# Side-chain replacements in a minibinder against an Aquimarina DUF3887 protein

The target is a DUF3887 domain-containing protein from Aquimarina, possibly a single domain of it, and the binder is a helical minibinder of 90 residues.

Target sequence: MKHTLILLFSTVLSMTITAQEADAYKKVTTSFTEHFNQQDAAAIFELYTPETQNDITKEGVAAFVKGCYSQFGKLTQTEFQNTSGKVHTYTATFEKASLSMELLLDDQDKIISIQFDQL

Starting design: SQAEAELALAEEVQQEIRALKAAMRELREGDNEEEYKRGKRAIREQAEALADEIEEAIEEVEDEDARTSLKVSLLQLDNFILELGPEENQ

A model of the two together, with the target as the first chain:
């Protein structure tokens, strides 16, 4: 009977959750990191919504990825910080700098916007 | 000092980027398609001009903290410009 009581006590203590990373956002940040570090701009372009793909270009994504990688090196970590509405904020750590990264996905888990800010 | 002036410049650049992002956010909340297109073009032109200024400043500043801040600013701004898209797609 002691084992049953310990299990119930453990589950009650696990209830507090104030801000959580959605699984889809974690998958997208993982994919973005992998593609960025491979400098696979075409793969990054495909992460955007169809609407955004009509507004931006593969060439623009390639120029950004090349420039960012040349300047700051590999993206080594994305650490979830908080949410505001559907926007997820991460700390993005590159080899030579750390930035705030704001990510917004649509209902199909495609990137509406990914923006970087100074920490 | 020169270092203090260079750090102040880097901070001014950050404020300008925040203003451009805020202006674009306000523009998206409007209902007028022609105003949206015109405003987006103006914001893009300002962002591109600022990016050119940042690129020149990176080469000229001597303070390494200021240079690093300007490089971060250039990345932010290049990403912002990317997500606006080229003028012909507007």
């Amino acid at each position: 009977m002691k084992h049953t009581l310990i299990l119930l006590f453990s589950t009650v203590l696990s209830m507090t959750i104030t801000a959580q990373e959605a699984d889809a956002y974690k998958k997208v940040t993982t994919s973005f990191t992998e593609h960025f570090n491979q400098q696979d701009a075409a793969a990054i372009f495909e992460l955007y919504t169809p609407e955004t793909q009509n507004d931006i270009t593969k060439e623009g994504v390639a120029a950004f990825v090349k420039g960012c990688y040349s300047q700051f090196g590999k993206l080594t970590q994305t650490e979830f910080q908080n949410t505001s509405g559907k926007v997820h904020t991460y700390t993005a750590t590159f080899e030579k700098a750390s930035l705030s990264m704001e990510l917004l996905l649509d209902d199909q888990d495609k990137i509406i916007s990914i923006q970087f800010d100074q920490l | 000092s020169q270092a203090e002036a260079e750090l102040a410049l880097a901070e001014e650049v950050q404020q300008e980027i925040r203003a451009l992002k805020a202006a674009m956010r306000e523009l998206r909340e409007g209902d007028n398609e022609e105003e949206y297109k015109r405003g987006k073009r103006a914001i893009r032109e300002q962002a591109e001009a600022l990016a050119d200024e940042i690129e020149e400043a990176i080469e000229e500043v001597e303070d390494e903290d200021a240079r690093t801040s300007l490089k971060v600013s250039l990345l932010q701004l290049d990403n912002f410009i990317l997500e606006l898209g080229p003028e012909e797609n507007q």

All structures and binding outcomes here are computed rather than measured.

The binder's third helix lies between the target's helices and a strand running from I112 to D117. Binder V72, L75 and L82 meet largely nonpolar surface, including target F72, F64 and V61, while Q76, N79 and E83 hydrogen-bond to the strand. From the first helix, binder K21 forms a salt bridge with target D117. Binder P86 and N89, in the final loop, rest near target T57 and D55.

Each mutant is compared with the parent, the best design up to that point.

## 1. T68Q+N79H+P86N

Provided T68Q+N79H+P86N is present, the binder's hold on the target is predicted to tighten. Binder H79 still lies against target F64, but trades asparagine's contacts with target Q115 and F116 for a hydrogen bond to the backbone of target I114. Binder N86 pairs backbone to backbone with target D55, where proline rested on target T57, and Q68 only grazes target Q71. Backbone bonds may help fix the binder's position, though no single replacement can be credited. This mutant becomes the parent.

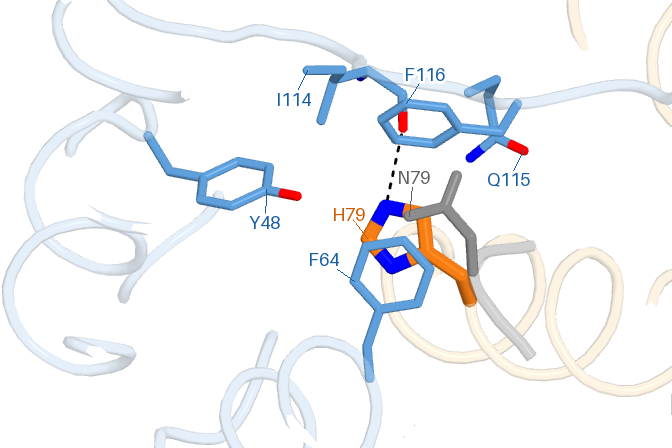
N79H with target Y48, F64, I114, Q115 and F116, showing the old side chain in gray, the new one in orange and target residues in blue. Only one of the repeated predictions is pictured each time, with dashes for its possible hydrogen bonds; some don't hold up in repeat predictions, and the text doesn't count them.

## 2. Q14G+R28V+F80Y

Introduced into the parent, Q14G+R28V+F80Y produces a large predicted loss in binding. Binder position 14 leaves target Q118, position 28 loses a faint touch on target S113, and position 80 comes off target Q115. The binder also shifts. Glycine may weaken the first helix and tyrosine's hydroxyl may fit poorly, but their effects cannot be separated.

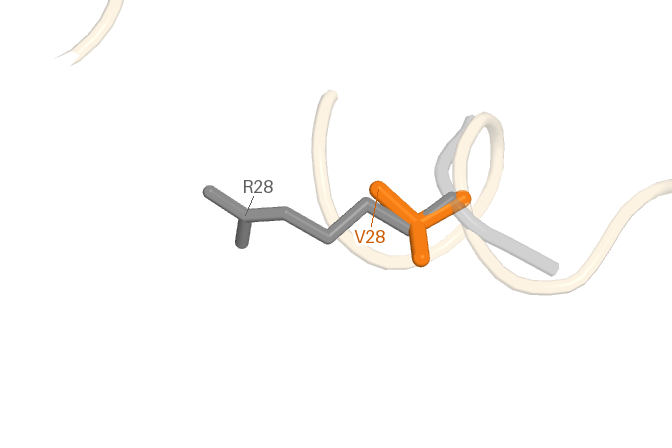
R28V, with the old binder laid onto the new pose and no target residue near enough to draw.

## 3. K40R

For binding, K40R is predicted to be harmful. Lysine on the binder's second helix has no steady contact with the target, and arginine merely brushes target D55. The contacts do not explain the loss.

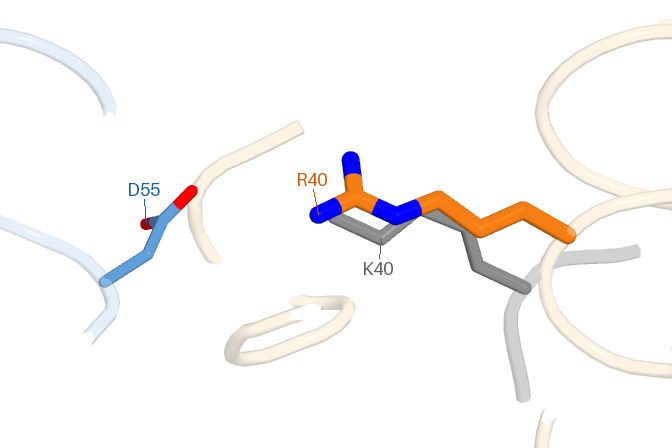
K40R beside target D55.

## 4. S69G+K71R+N86D

S69G+K71R+N86D is expected to lower affinity sharply. Binder G69 loses the backbone hydrogen bond serine had with target Q118, while R71 settles against target F72. Binder D86 keeps the backbone pairing with target D55 but brings a negative charge near it. The binder moves, and its R18 and K21 lose backbone bonds to the target. Added flexibility or charge repulsion could be responsible.

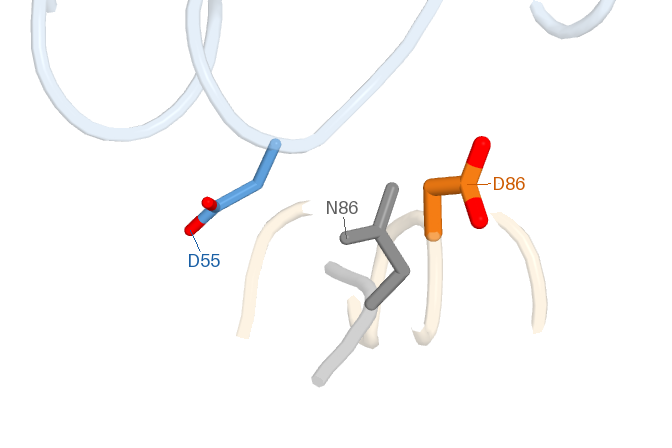
N86D beside target D55.

## 5. E83Q

The E83Q variant loses much of its predicted affinity. Binder E83 hydrogen-bonds to target Y48, S113 and Q115 and to the backbone of target I114. Glutamine keeps none of this, only skimming target I56, and the binder is displaced. Since the side chains are nearly the same size, the site probably needs the carboxylate, whose oxygens both accept hydrogen bonds.

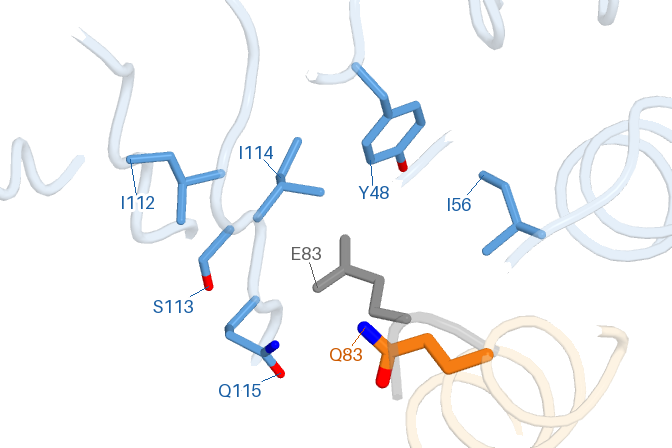
E83Q among target Y48, I56, S113, I114 and Q115.

## 6. K21R+K71E+N89E

With K21R+K71E+N89E, the binder performs about like the parent in the prediction. Binder R21 keeps the salt bridge to target D117 and adds another to target E102, but drops the hydrogen bond to target Q115. Binder E89 replaces a hydrogen bond to target D55 with a like-charge approach, and position 71 stays marginal. Gains and losses may cancel, or each may be small. The parent stays.

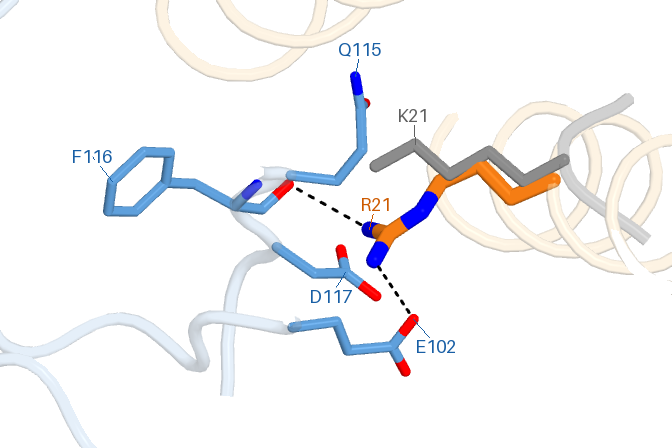
K21R with target E102, Q115, F116 and D117.

## 7. K21G+F80Y+L82F

Provided K21G+F80Y+L82F is present, the binder's predicted hold loosens greatly. No reliable bound arrangement emerges, so the new contacts are unknown. Glycine removes the binder side chain that bonds to target Q115, F116 and D117, while the other replacements add bulk near target Q115 and V61. Any of them could contribute.

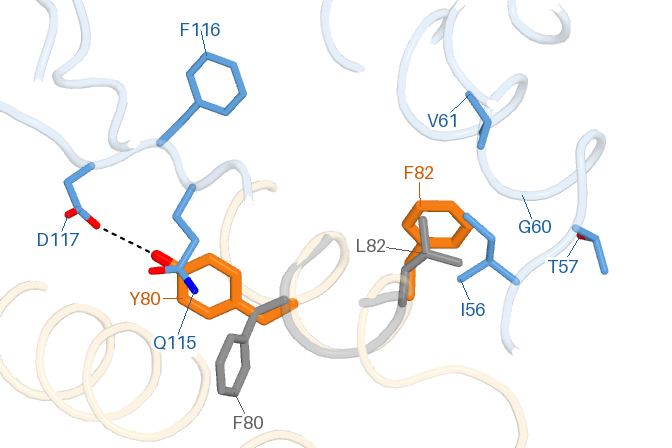
L82F and F80Y with target I56, G60, V61 and Q115.

## 8. F80H

Introduced into the parent, F80H produces a large loss in computed binding. Binder F80 lies against target Q115, whereas the smaller, more polar histidine makes no lasting contact. The binder shifts, and its first helix loses contacts with target Q115 and Q118. The phenyl ring seems to help seat the binder on the strand.

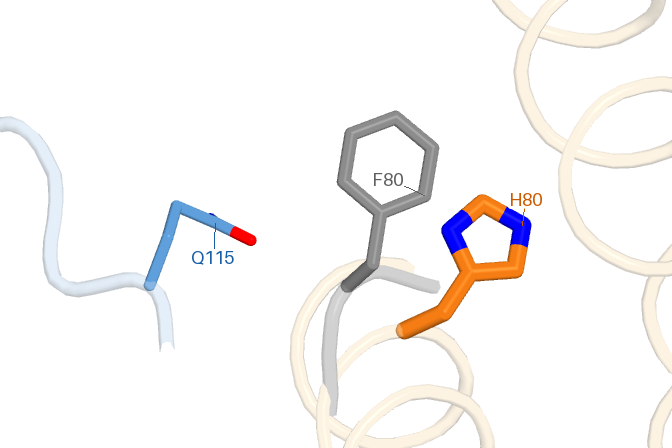
F80H beside target Q115.

## 9. S69T+K71H+E83R

For predicted binding, S69T+K71H+E83R is harmful. Binder T69 bonds to and rests on target Q118, and H71 engages target Q71 and F72. Binder R83, however, exchanges the whole glutamate network for a bond to the backbone of target I112, and the binder repositions. Given mutant 5, losing the carboxylate is the likeliest cause.

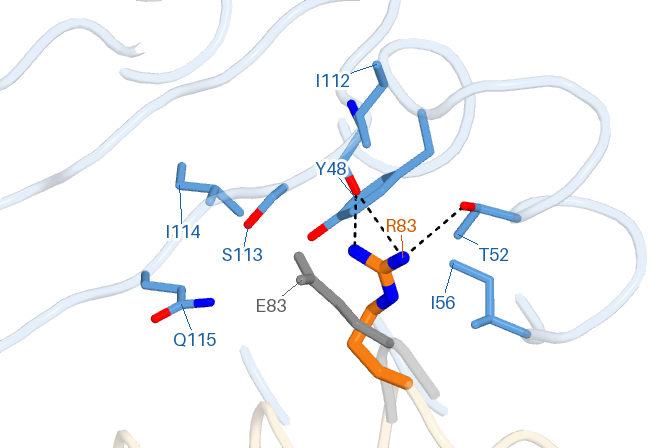
E83R among target Y48, I112, S113, I114 and Q115.

## 10. R18K

R18K is expected to raise affinity. Like arginine, binder K18 hydrogen-bonds to the backbone of target Q118, and it also lies against target D117. The slimmer lysine may fit this acidic end of the strand more closely while keeping the positive charge. This mutant becomes the parent.

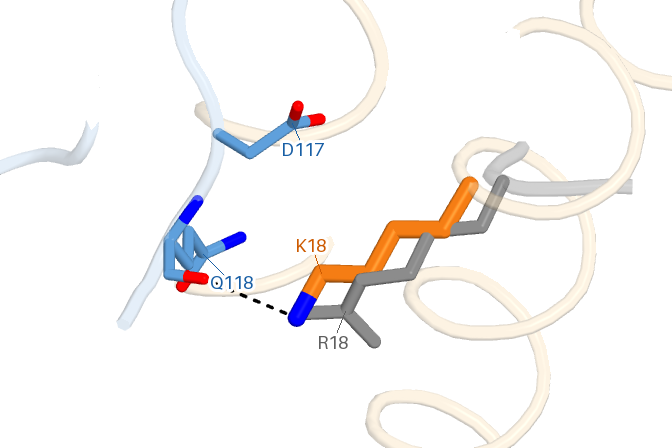
R18K with target D117 and Q118.

## 11. R28Q+Q76E+L82F

The R28Q+Q76E+L82F variant loses predicted affinity. Binder Q28 gives up arginine's light contacts around target I112, and F82 meets the same target residues as leucine. Binder E76 gains a bond to the backbone of target Q118 but puts a negative charge beside target D117, from which binder K18 withdraws. Repulsion is a plausible, though unisolated, cause.

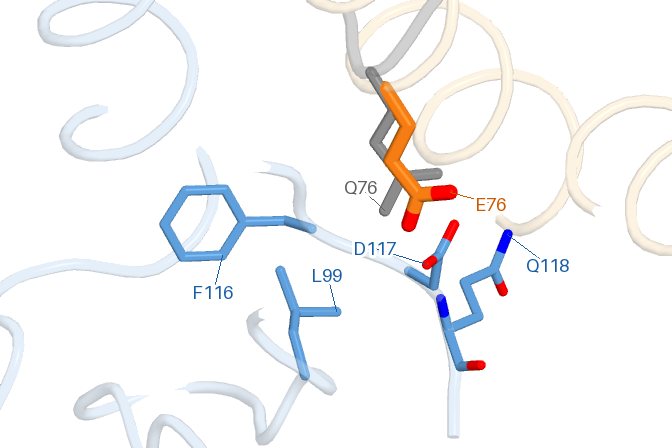
Q76E with target L99, F116, D117 and Q118.

## 12. H79F

With H79F, the binder is predicted to underperform the parent by a wide margin. Binder F79 touches target F64, I114 and F116, but cannot make histidine's hydrogen bond to the I114 backbone. Binder K18 also loses its contacts with target D117 and Q118. Extra nonpolar contact apparently cannot replace a polar partner for the strand.

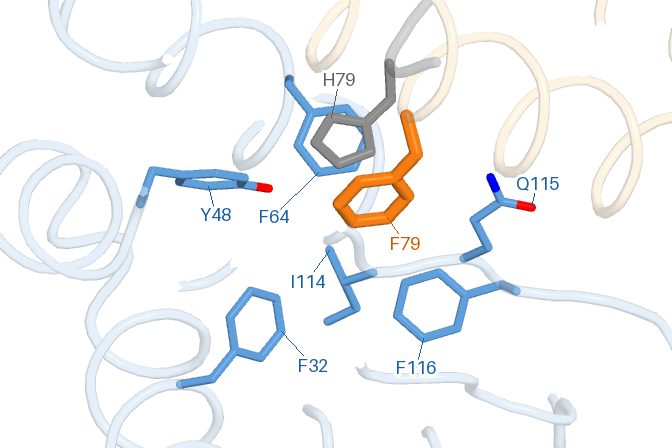
H79F among target Y48, F64, I114 and F116.

## 13. F80L

Provided F80L is present, the modelled hold on the target loosens greatly. Binder L80 fails to keep phenylalanine's contact with target Q115, the binder changes position, and its K18 disengages. With histidine also faring badly, neither a ring nor hydrophobicity alone seems enough. The position probably needs phenylalanine's broad, flat, nonpolar face.

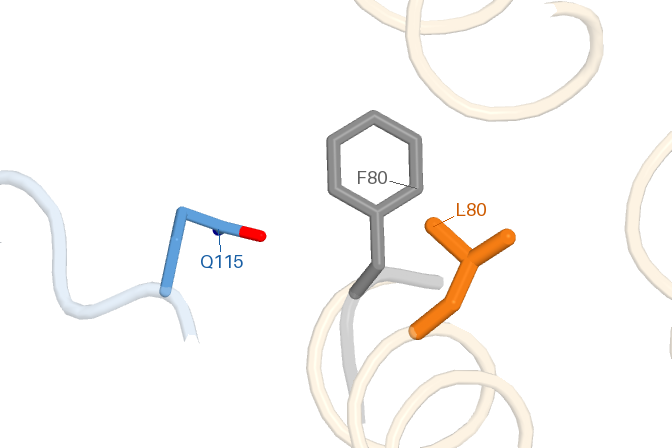
F80L beside target Q115.

## 14. K21R+H79F+L82F

Introduced into the parent, K21R+H79F+L82F produces a large predicted loss in binding. Binder R21 keeps most of lysine's contacts, and F82 additionally reaches target Y48. Binder F79 again lacks the bond to target I114. The binder shifts, breaking the salt bridge between its R25 and target E102. H79F is very costly alone, so this result says little about the other replacements.

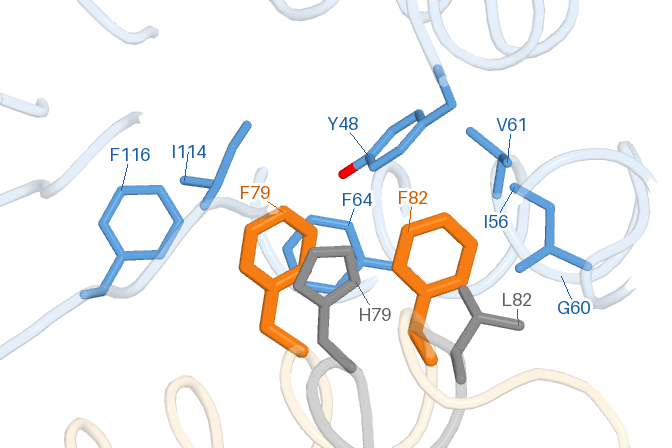
L82F and H79F with target Y48, I56, V61, F64, I114 and F116.

## 15. K18R+Q76L+E83K

For binding, K18R+Q76L+E83K is computed to be very harmful. Binder R18 gives back the contact with target D117 gained in mutant 10. Binder L76 stays on target F116 and D117 and also reaches target L99. Binder K83 retains only the bond to the backbone of target I114, while H79 loses its own bond there. Earlier single replacements point to positions 83 and 18, leaving the effect of L76 unresolved.

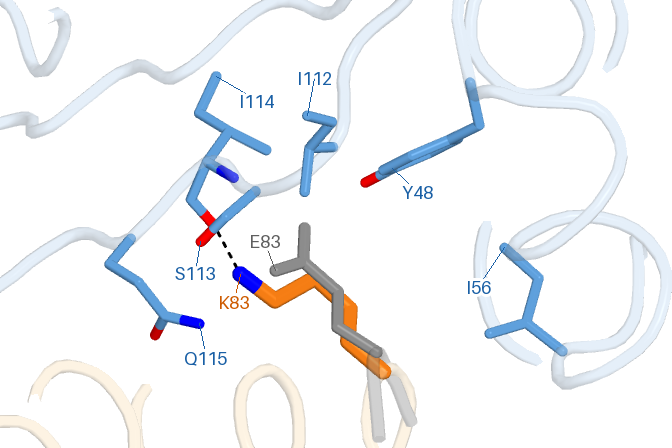
E83K among target Y48, S113, I114 and Q115.

## 16. V72L

V72L is expected to leave affinity about intact. Binder L72 rests on target F72 and Q118 just as valine does, suggesting room for a slightly longer aliphatic side chain but no reward for it. The parent keeps valine.

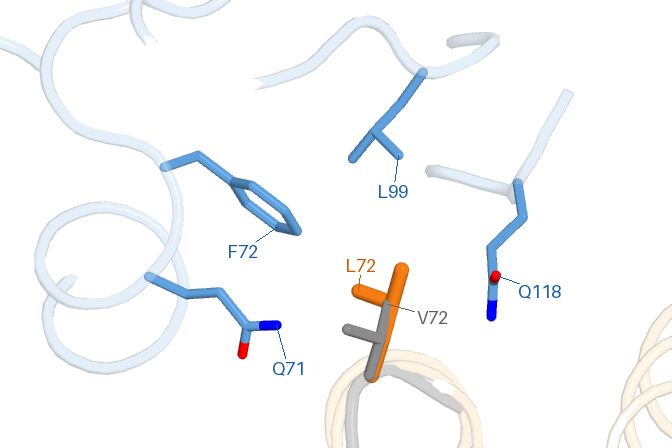
V72L with target Q71, F72, L99 and Q118.

## 17. V72Y+F80W+L82W

The V72Y+F80W+L82W variant loses a great deal of predicted affinity. The model cannot place this binder with confidence, so no new contacts can be read. The replacements enlarge side chains that faced target F72, Q115 and V61, and together they may overfill the interface.

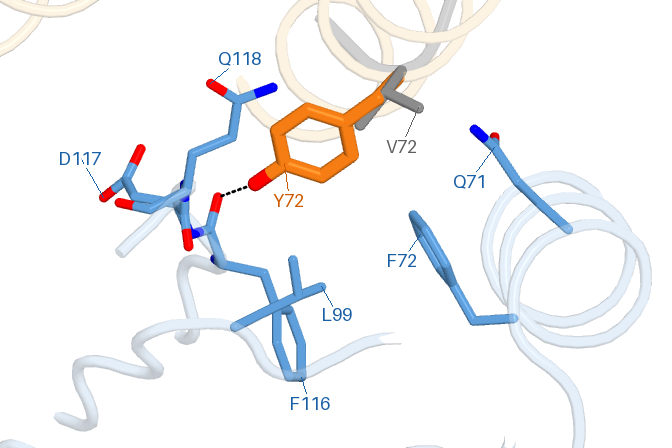
V72Y with target Q71, F72, L99, F116 and Q118.

## 18. E83Y

With E83Y, the binder falls far short of the parent in predicted binding. Binder Y83 leans on target Y48 but makes none of glutamate's hydrogen bonds. The binder shifts, and its Q14 and K18 leave target Q118. As with glutamine, a neutral side chain appears unable to substitute for the carboxylate.

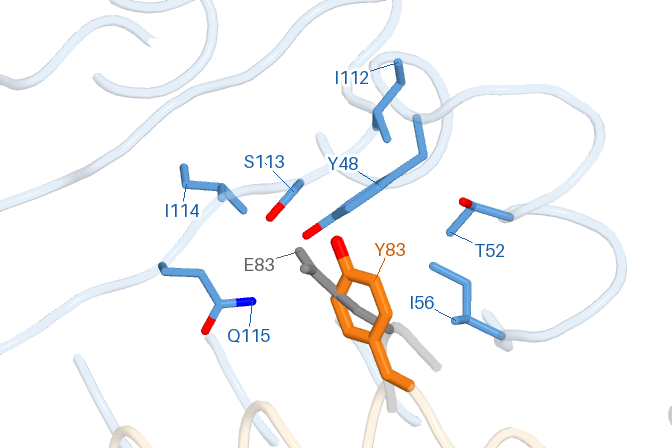
E83Y among target Y48, I56, S113, I114 and Q115.

## 19. Q76L

Provided Q76L is present, the binder's hold is predicted to tighten. Binder L76 lies against target F116 and D117, as glutamine did. Elsewhere, binder R28 settles on target I112 and L75 leaves target F64. The parent's glutamine had no steady hydrogen bond to the target, so leucine may simply be a better neighbor for the F116 ring. Its benefit was evidently masked in mutant 15. This replacement is kept.

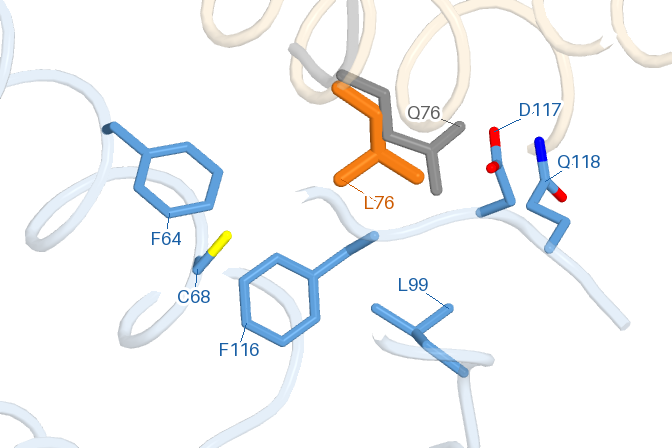
Q76L with target F64, L99, F116 and D117.

## The final design

Mutant 19 is the best overall, carrying R18K+T68Q+Q76L+N79H+P86N. Its predicted binding is far better than that of the starting design, and its interface is modelled with confidence.

Final design: SQAEAELALAEEVQQEIKALKAAMRELREGDNEEEYKRGKRAIREQAEALADEIEEAIEEVEDEDARQSLKVSLLLLDHFILELGNEENQ

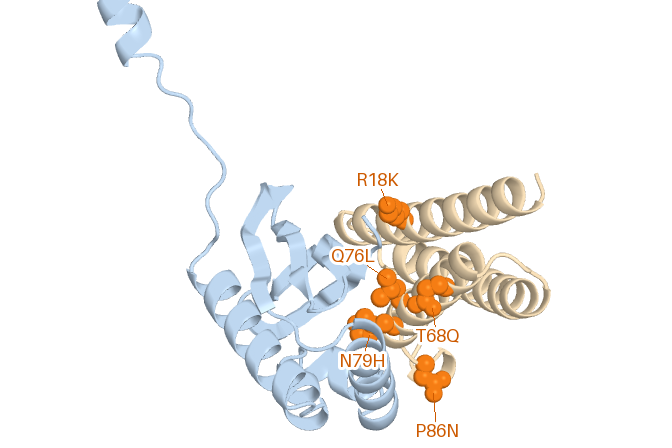
The final complex, with the target in pale blue, the binder in pale orange and side chains that differ from the start as orange spheres.

## What this target wants from a binder

The predictions favor a binder that satisfies the polar groups along target S113 to Q118 and covers the nonpolar surface alongside. The clearest preferences are on the binder's third helix: glutamate at 83 to bond with target Y48, S113, I114 and Q115; phenylalanine at 80 to lie on target Q115; and histidine at 79 to bond with the backbone of target I114. Leucine is favored at 76, against target F116, and valine or leucine serves at 72.

On the first helix, the predictions favor positive side chains facing target D117 and E102. Lysine beats arginine at binder position 18, and the final design keeps K21 and R25. Binder Q68 and N86 are retained, though their separate contributions are unknown.

The predictions argue against replacing binder E83 or F80, or trading the hydrogen bond at 79 for more nonpolar contact. K40R is also disfavored, for unclear reasons. Glycines in the contacting helices, an acid at 76 and aromatics at 72 or 82 appear only in combinations that fare worse, so the case against each is weaker.